Biochemist: This site on an inner-membrane translocator from Pseudomonadota mixes greasy side chains, charged groups and the backbone of a strand. How does a nanobody cover the nonpolar parts while giving the polar ones partners to replace water?

The target sequence is: MPRKTGVQENRGHTSTDDFITRTYILPILADKERRKSITDEHRANPIGKPGLAGKAGVGHSEDLRRVLDKFRRAPQAGKYVMVQVKAHADYRIGIASGVRGKPLRMLPKSFASQDDCEHGIFLKRVKDIMTLYGVR

The starting nanobody is: QVQLVESGGGMVQPGGSLRLSCAASGFTVSSYNMSWVRRAPGKGPEWVSDIDGATGSTYYADSVKGRFTISRDNAKNTLYLQMNSLKPEDTALYYCVKESRGRWFIKFSWGQGTQVTVSS

Predicted complex (target, then binder):
């Protein structure tokens, strides 16, 4: 059983989170050009290293940073997990329920690097939040 | 660098016992959530037991409760799985798994596995 560190689905205390999401996150995701921009940016630099510009700790645009901060703050934590089957060769996305005792379901697609797998997780999280809020 | 090396697998008759070990390096076992996961032929992974790093609280899948015991030895930095009353359906490759937290996701790191075969 993958123990998800006790994280539970966030309920009942999310009115502020819902407001922030609708006000600051959905406008980014609903705009096809902005969504494409952050998706391309994340694909190229999932962990946010400064590019050739060399600014440590600030490697993501404001739009991408806001979306990633939403994913980090929200109790999304544990639905998608990274499974390192073989370092530098085989990484996969796992789906976990967040409930102790329920098995992790490992998806079959293998990524060659941690960065590629992290981008795959990002895409799934974007799709999930767009589906939840009815955004195309 | 995190390494997890499982040992103690082998062939055993139904009703027998084995103790699996997972020698860990690159981190302190007692500081992280640790799990035993098995993969039977043609099947997906099944989490059979885990131990919470902070509290020491243990979990067992229904299929192994009362037969398997997870434990750790902090002095040896080693995780154990005592398996008693083994059944043919326990036949699988058993992995030691470390849970860690990345900036954006939870990561599970696996060892190479140790084979347990229970045959009549």
């Amino acid at each position: 059983m993958p123990r998800k560190t006790g994280v539970q689905e966030n309920r009942g205390h999310t009115s502020t989170d819902d407001f922030i999401t609708r006000t600051y996150i959905l406008p980014i995701l609903a705009d096809k050009e902005r969504r494409k921009s952050i998706t391309d940016e994340h694909r190229a630099n999932p962990i946010g290293k400064p590019g050739l510009a060399g600014k440590a700790g600030v490697g993501h645009s404001e739009d991408l940073r806001r979306v990633l901060d939403k994913f980090r703050r929200a109790p999304q934590a544990g639905k998608y997990v990274m499974v390192q089957v073989k370092a530098h060769a085989d990484y996969r996305i796992g789906i976990a329920s967040g409930v102790r005792g329920k098995p992790l379901r490992m998806l079959p697609k293998s990524f060659a690097s941690q960065d590629d797998c992290e981008h795959g997780i990002f895409l799934k999280r974007v799709k999930d939040i767009m589906t939840l809020y009815g955004v195309r | 660098q995190v390494q997890l090396v499982e040992s103690g697998g082998g062939m055993v008759q139904p009703g027998g016992s084995l103790r699996l070990s997972c020698a860990a390096s690159g981190f302190t076992v007692s500081s992280y959530n640790m799990s035993w996961v098995r993969r039977a032929p043609g099947k997906g992974p099944e989490w059979v037991s885990d131990i919470d790093g902070a509290t020491g609280s243990t979990y067992y899948a229904d299929s192994v409760k009362g037969r398997f015991t997870i434990s750790r030895d902090n002095a040896k930095n080693t995780l154990y799985l005592q398996m008693n009353s083994l059944k043919p359906e326990d036949t699988a490759l058993y992995y030691c798994v470390k849970e860690s937290r990345g900036r954006w996701f939870i990561k599970f790191s696996w060892g190479q596995g140790t084979q347990v075969t229970v045959s009549s």

Structural biologist: We can compare variants, numbering each chain sequentially rather than by an antibody scheme. All structures and binding outcomes here are computed, not measured.

Biochemist: The starting nanobody is the current lead. In its CDR2, S57 hydrogen-bonds to target R100, and Y59 rests against target M1. What is the expected outcome of S57->Q + Y59->D?

Structural biologist: Probably diminished binding. The variant has no reliable placement on the target. Either swap could disturb those contacts, and their effects cannot be separated.

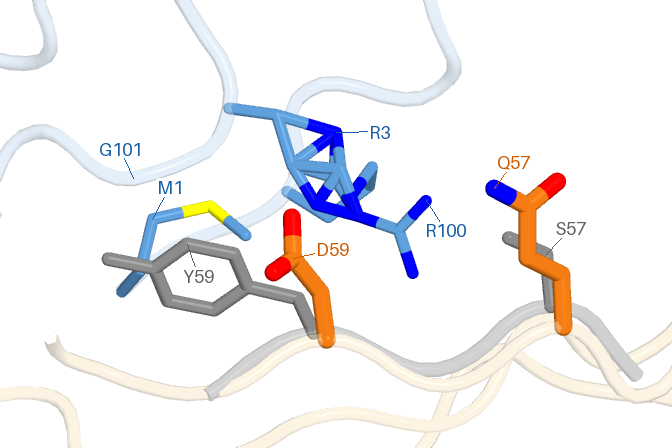
S57->Q + Y59->D overlaid on the earlier pose, with old side chains gray, new ones orange, and target M1, R3, R100 and G101 blue. In every panel, a dashed line is a polar contact in that particular model; only those that persist from model to model count as bonds in the text.

Biochemist: In CDR3, R101 has no steady partner, while F105 lies against target M82 and E118. Does R101->L + F105->A favour or disfavour binding?

Structural biologist: It is predicted to disfavour binding. No dependable pose emerges. Removing the phenyl ring plausibly leaves a gap, though the leucine may contribute.

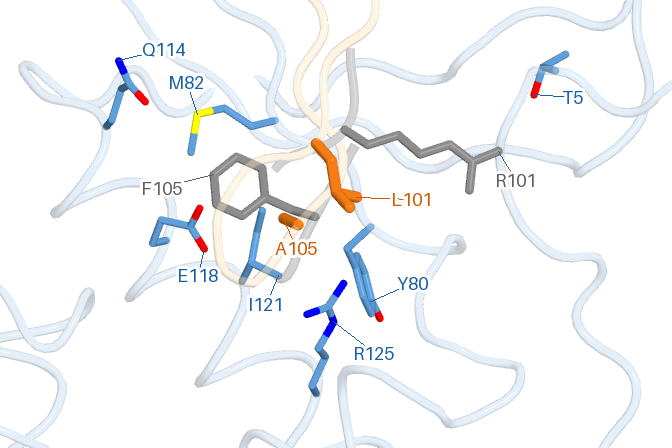
R101->L + F105->A, with target residues including M82, E118 and I121.

Biochemist: Binder K107 touches target M82 and Q84 and hydrogen-bonds to Q84 and Q114. With K107->W, is binding increased, decreased or unchanged?

Structural biologist: Decreased, in the prediction. The new contacts are uncertain, but a rigid indole probably cannot reproduce the bonds made by lysine's flexible amine tip.

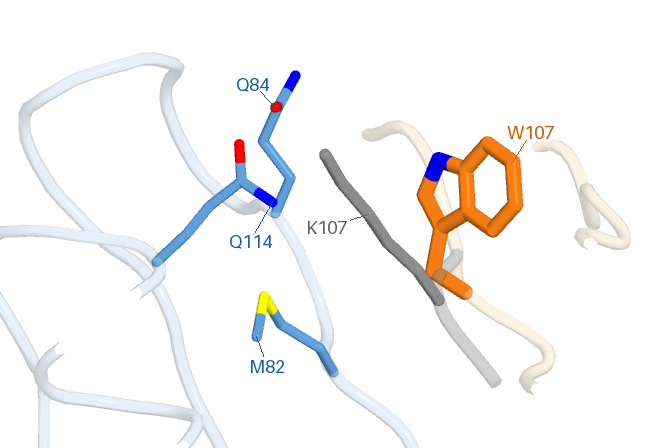
K107->W beside target M82, Q84 and Q114.

Biochemist: Back to binder Y59, against target M1, and the unpartnered R101. True or false: Y59->R + R101->S would cost some binding.

Structural biologist: True, a loss is predicted. The pose is unresolved, so repulsion between the new arginine and target R100 is only a possibility.

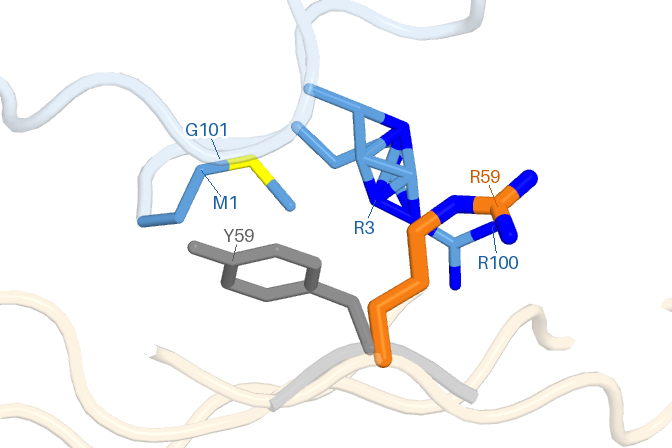
Y59->R overlaid on the earlier pose, with target M1, R3, R100 and G101.

Biochemist: N33, in CDR1, has no steady contact. What should we expect from N33->S + Y59->M, which again replaces the ring touching target M1?

Structural biologist: Probably weaker binding, with no convincing pose. Methionine may be a poor substitute for a flat ring, but the serine could also matter.

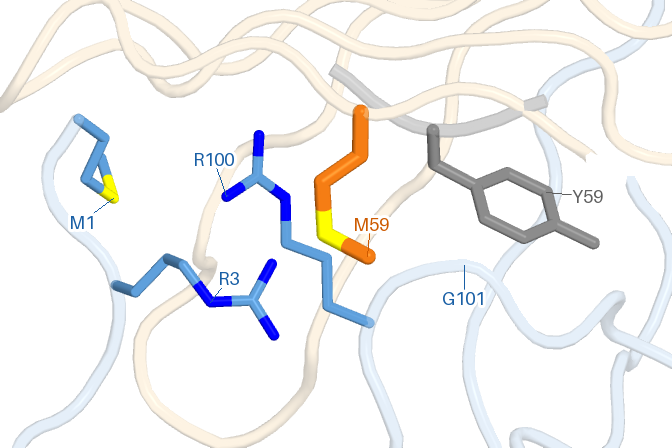
Y59->M with target M1, R3, R100 and G101.

Biochemist: At those same two positions, does N33->Y + Y59->H help or hurt?

Structural biologist: It hurts predicted binding, and the placement is again uncertain. These losses hint that tyrosine suits position 59, although each involves a second swap.

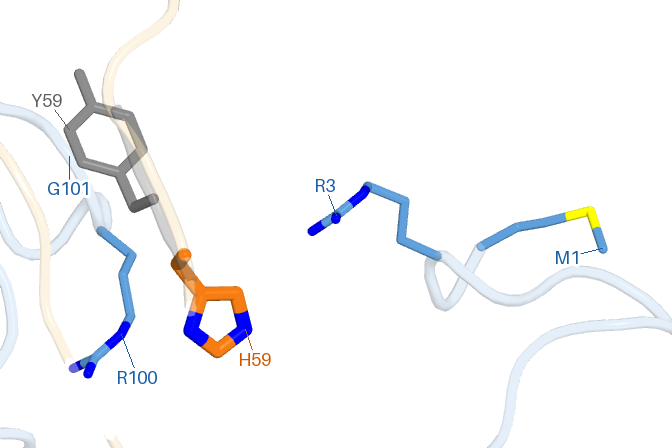
Y59->H with target M1, R3, R100 and G101.

Biochemist: Neither R101 nor G102 in CDR3 holds a steady contact. How would you classify the effect of R101->S + G102->I on binding?

Structural biologist: As a predicted increase, and this becomes the current lead. S101 has no steady partner and I102 only grazes target Q114, but the pose shifts. Binder W104, which starts against target L68 and R72, gains F71, I121 and F122. The pair may reshape the loop so that the indole sits better among these nonpolar helix residues.

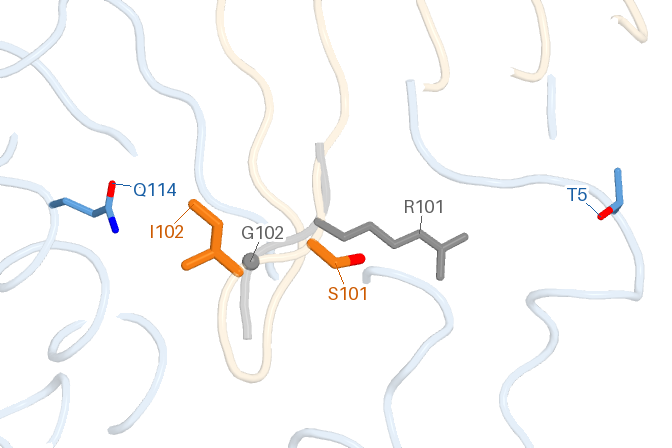
R101->S + G102->I with target T5 and Q114.

Biochemist: In this lead's CDR3, E99 brushes target R3, while R103 lies against target I47 and forms a salt bridge with E118. True or false: E99->H + R103->K would cost binding.

Structural biologist: True, and the predicted loss is large. No trustworthy pose results. Lysine keeps the charge but lacks arginine's broad hydrogen-bonding head, which may matter, as may losing the glutamate.

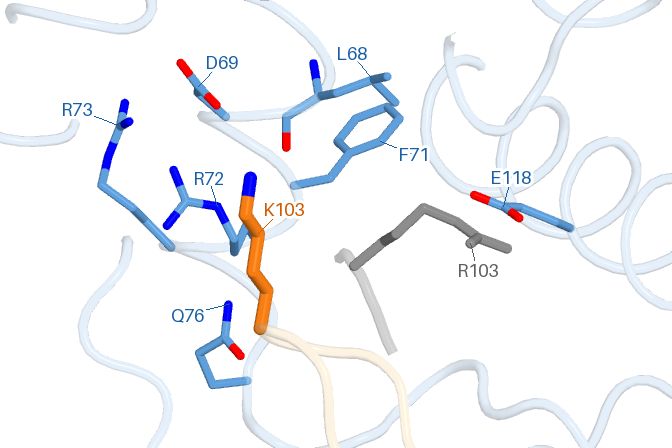
R103->K overlaid on the earlier pose, with target residues including F71, R72 and E118.

Biochemist: What is expected from R103->M alone, given that arginine's contacts with target I47 and E118?

Structural biologist: Probably much weaker binding. Methionine only skims target I47 and R72, and binder W104 loses target F71. Binder Y59 gains a hydrogen bond to the backbone of target R100, apparently too little to offset the missing salt bridge.

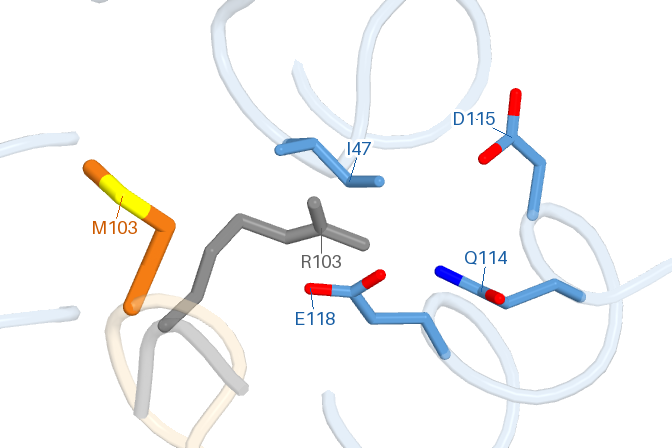
R103->M with target I47, Q114, D115 and E118.

Biochemist: Binder E99 makes only glancing contact with target R3. Is E99->W favourable or unfavourable?

Structural biologist: Strongly unfavourable in the prediction, with no settled pose. So faint a contact doesn't explain the loss; perhaps the bulky ring disturbs the loop.

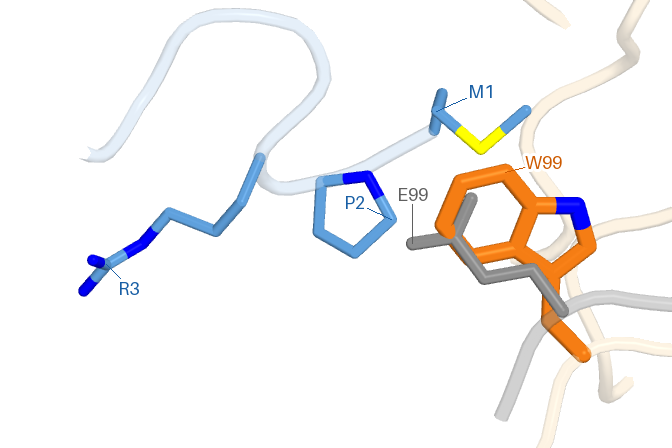
E99->W with target M1, P2 and R3.

Biochemist: Binder S101 has no regular partner. Does S101->Q raise binding, lower it or leave it unchanged?

Structural biologist: It raises predicted binding greatly, so the current lead now carries Q101 and I102. Glutamine just reaches target R72, which hardly accounts for the gain. A longer neutral, polar side chain may support the loop's bound shape.

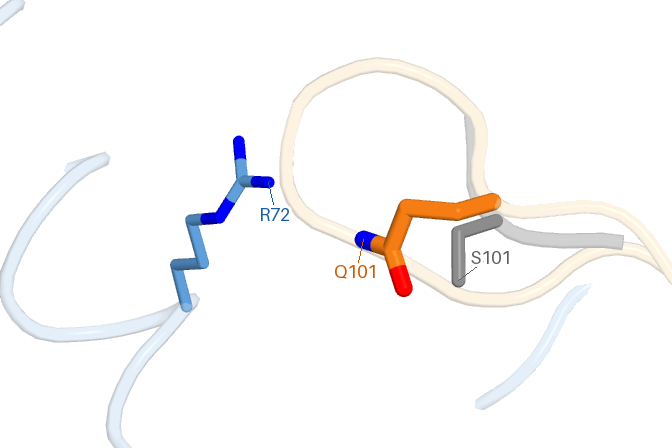
S101->Q with target R72.

Biochemist: D50, in CDR2, forms a salt bridge with target R100, and binder F105 contacts target M82 and E118. True or false: D50->T + F105->M would sacrifice binding.

Structural biologist: True, a large loss is expected. M105 keeps both partners and binder I102 gains packing against target M82 and Q114, but T50 has no steady contact. Binder S57 also loses target R100, and binder Y59 loses its contact with target G101. That suggests the aspartate anchors CDR2, though this step doesn't isolate it.

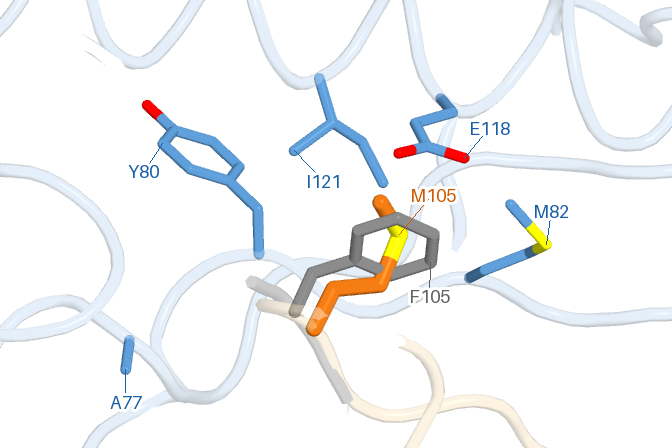
F105->M with target residues including Y80, M82 and E118.

Biochemist: In CDR3, I106 and F108 both lean on target V81, and F108 also on target L104. Their backbones pair with the target strand, I106 at M82 and F108 at M82 and Q84. What is the likely result of I106->F + F108->N?

Structural biologist: Probably greatly diminished binding, without a reliable pose. Strand pairing uses backbone atoms, but it may depend on well-fitted nonpolar side chains to align the bonds and shield them from water.

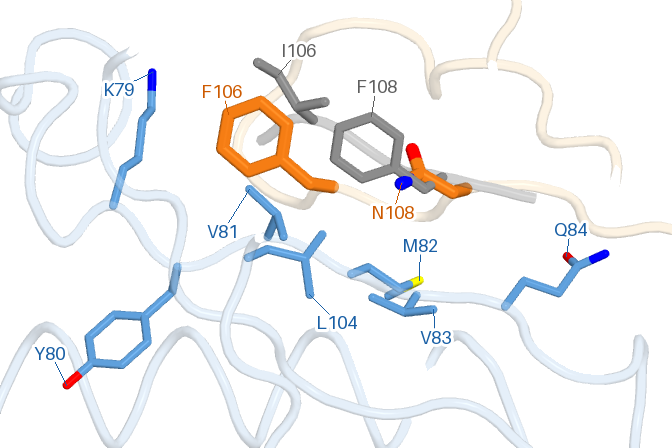
I106->F + F108->N overlaid on the earlier pose, with target residues including V81, M82, Q84 and L104.

Biochemist: Binder S57 hydrogen-bonds to target R100. Does S57->H work for or against binding?

Structural biologist: Against it, by prediction. Histidine finds no steady partner. Binder W47 picks up target R100, but binder Y59 and F108 lose target G101 and L104, respectively. A small hydroxyl seems to fit where a ring does not.

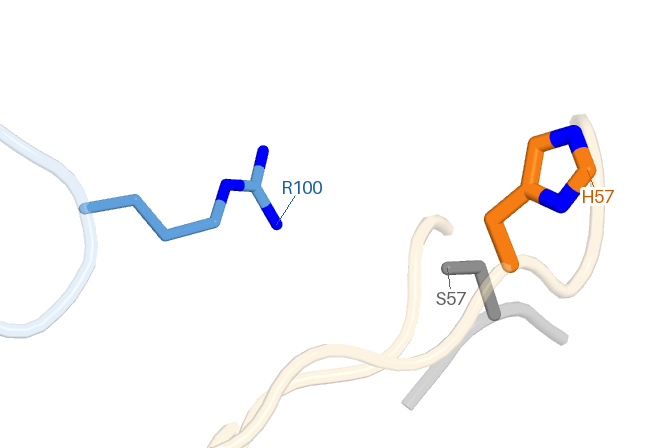
S57->H with target R100.

Biochemist: Binder Y59 now lies against target R100 and G101. Is binding increased, decreased or unchanged by Y59->W?

Structural biologist: Decreased, as modelled. Tryptophan touches the same residues, so the contacts don't explain the difference.

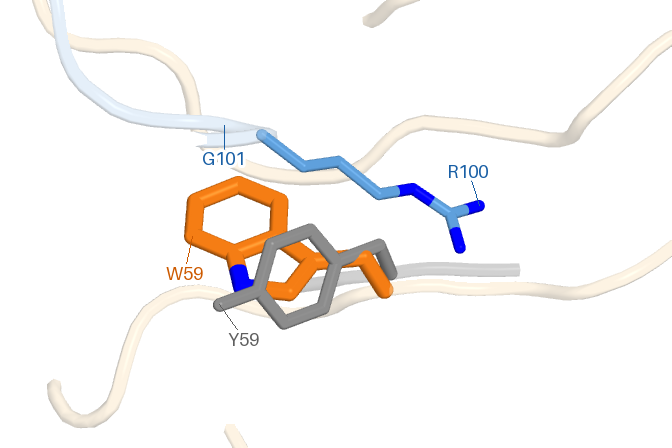
Y59->W with target R100 and G101.

Biochemist: Take that tyrosine together with binder R103, which holds target I47 and E118 and makes a backbone hydrogen bond with R72. True or false: Y59->W + R103->Q would cost binding.

Structural biologist: True, predicted binding falls steeply. The pose shifts, though W59 keeps its partners. Q103 touches target I47 and hydrogen-bonds to its backbone, but the salt bridge disappears, as does binder W104's packing against target E118. Since Y59->W alone costs less, losing the charge probably adds to the damage.

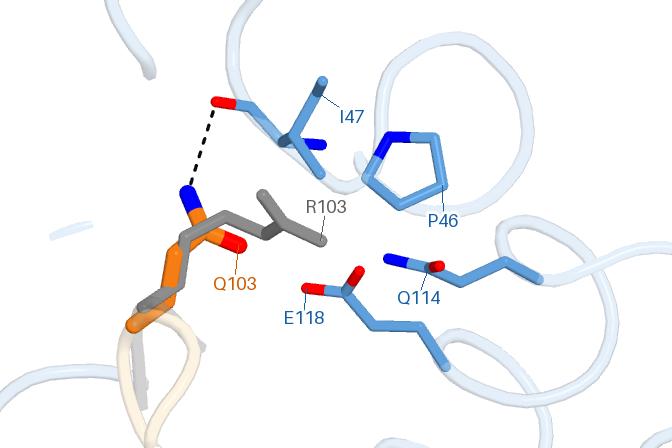
R103->Q with target P46, I47, Q114 and E118.

Biochemist: And what is expected when R103->V replaces that partner of target I47, R72 and E118?

Structural biologist: Probably far weaker binding. Valine keeps only the backbone bond with target R72. Binder W104 gains a backbone hydrogen bond with target R125, while binder S57 loses a bond to target R100. Valine presumably lacks both the reach and the charge needed here.

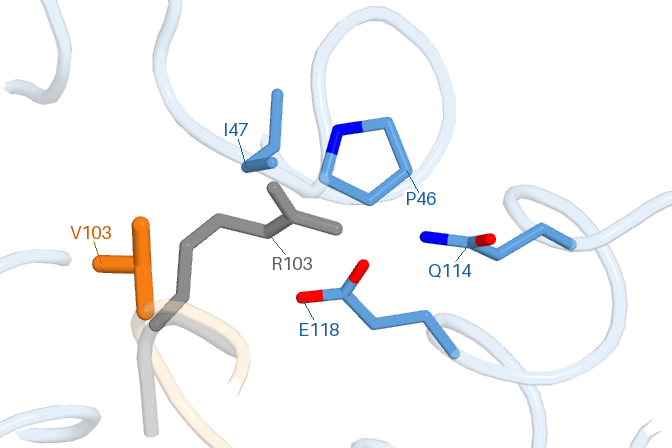
R103->V with target P46, I47, Q114 and E118.

Biochemist: Which design ranks highest overall?

Structural biologist: The one carrying R101->Q + G102->I relative to the start. Its predicted binding is far better, with moderate confidence in the modelled interface.

Its sequence is: QVQLVESGGGMVQPGGSLRLSCAASGFTVSSYNMSWVRRAPGKGPEWVSDIDGATGSTYYADSVKGRFTISRDNAKNTLYLQMNSLKPEDTALYYCVKESQIRWFIKFSWGQGTQVTVSS

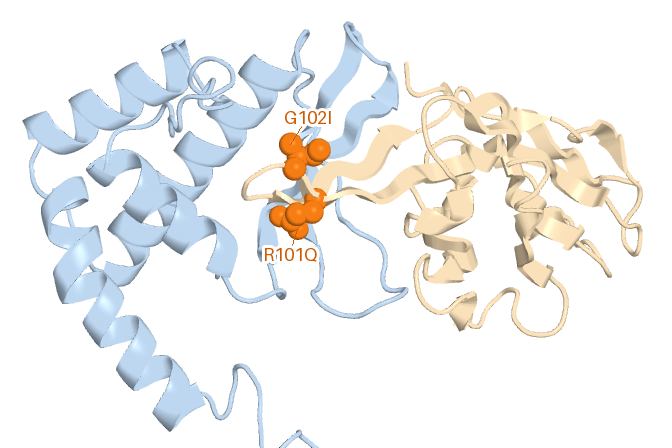
The final complex, with the target pale blue, the binder pale orange and side chains that differ from the start as orange spheres.

Biochemist: So what does this target want from a binder?

Structural biologist: The predictions favour a CDR3 that pairs with the target strand at M82 and Q84, using nonpolar I106 and F108, a hydrogen-bonding K107 and support from framework W110. Against the helices, they favour aromatic W104 and F105 on the binder, and an arginine at 103 to meet target E118. In CDR2, acidic D50, small polar S57 and aromatic Y59 gather around target R100.

Binder Q101 and I102 are favoured despite making little contact, perhaps through loop shape. The predictions argue against neutral residues at binder 103, bulkier rings at 57, 59, 99 or 107 and, less certainly because those swaps come in pairs, removing the acid at 50 or the rings at 105 and 108.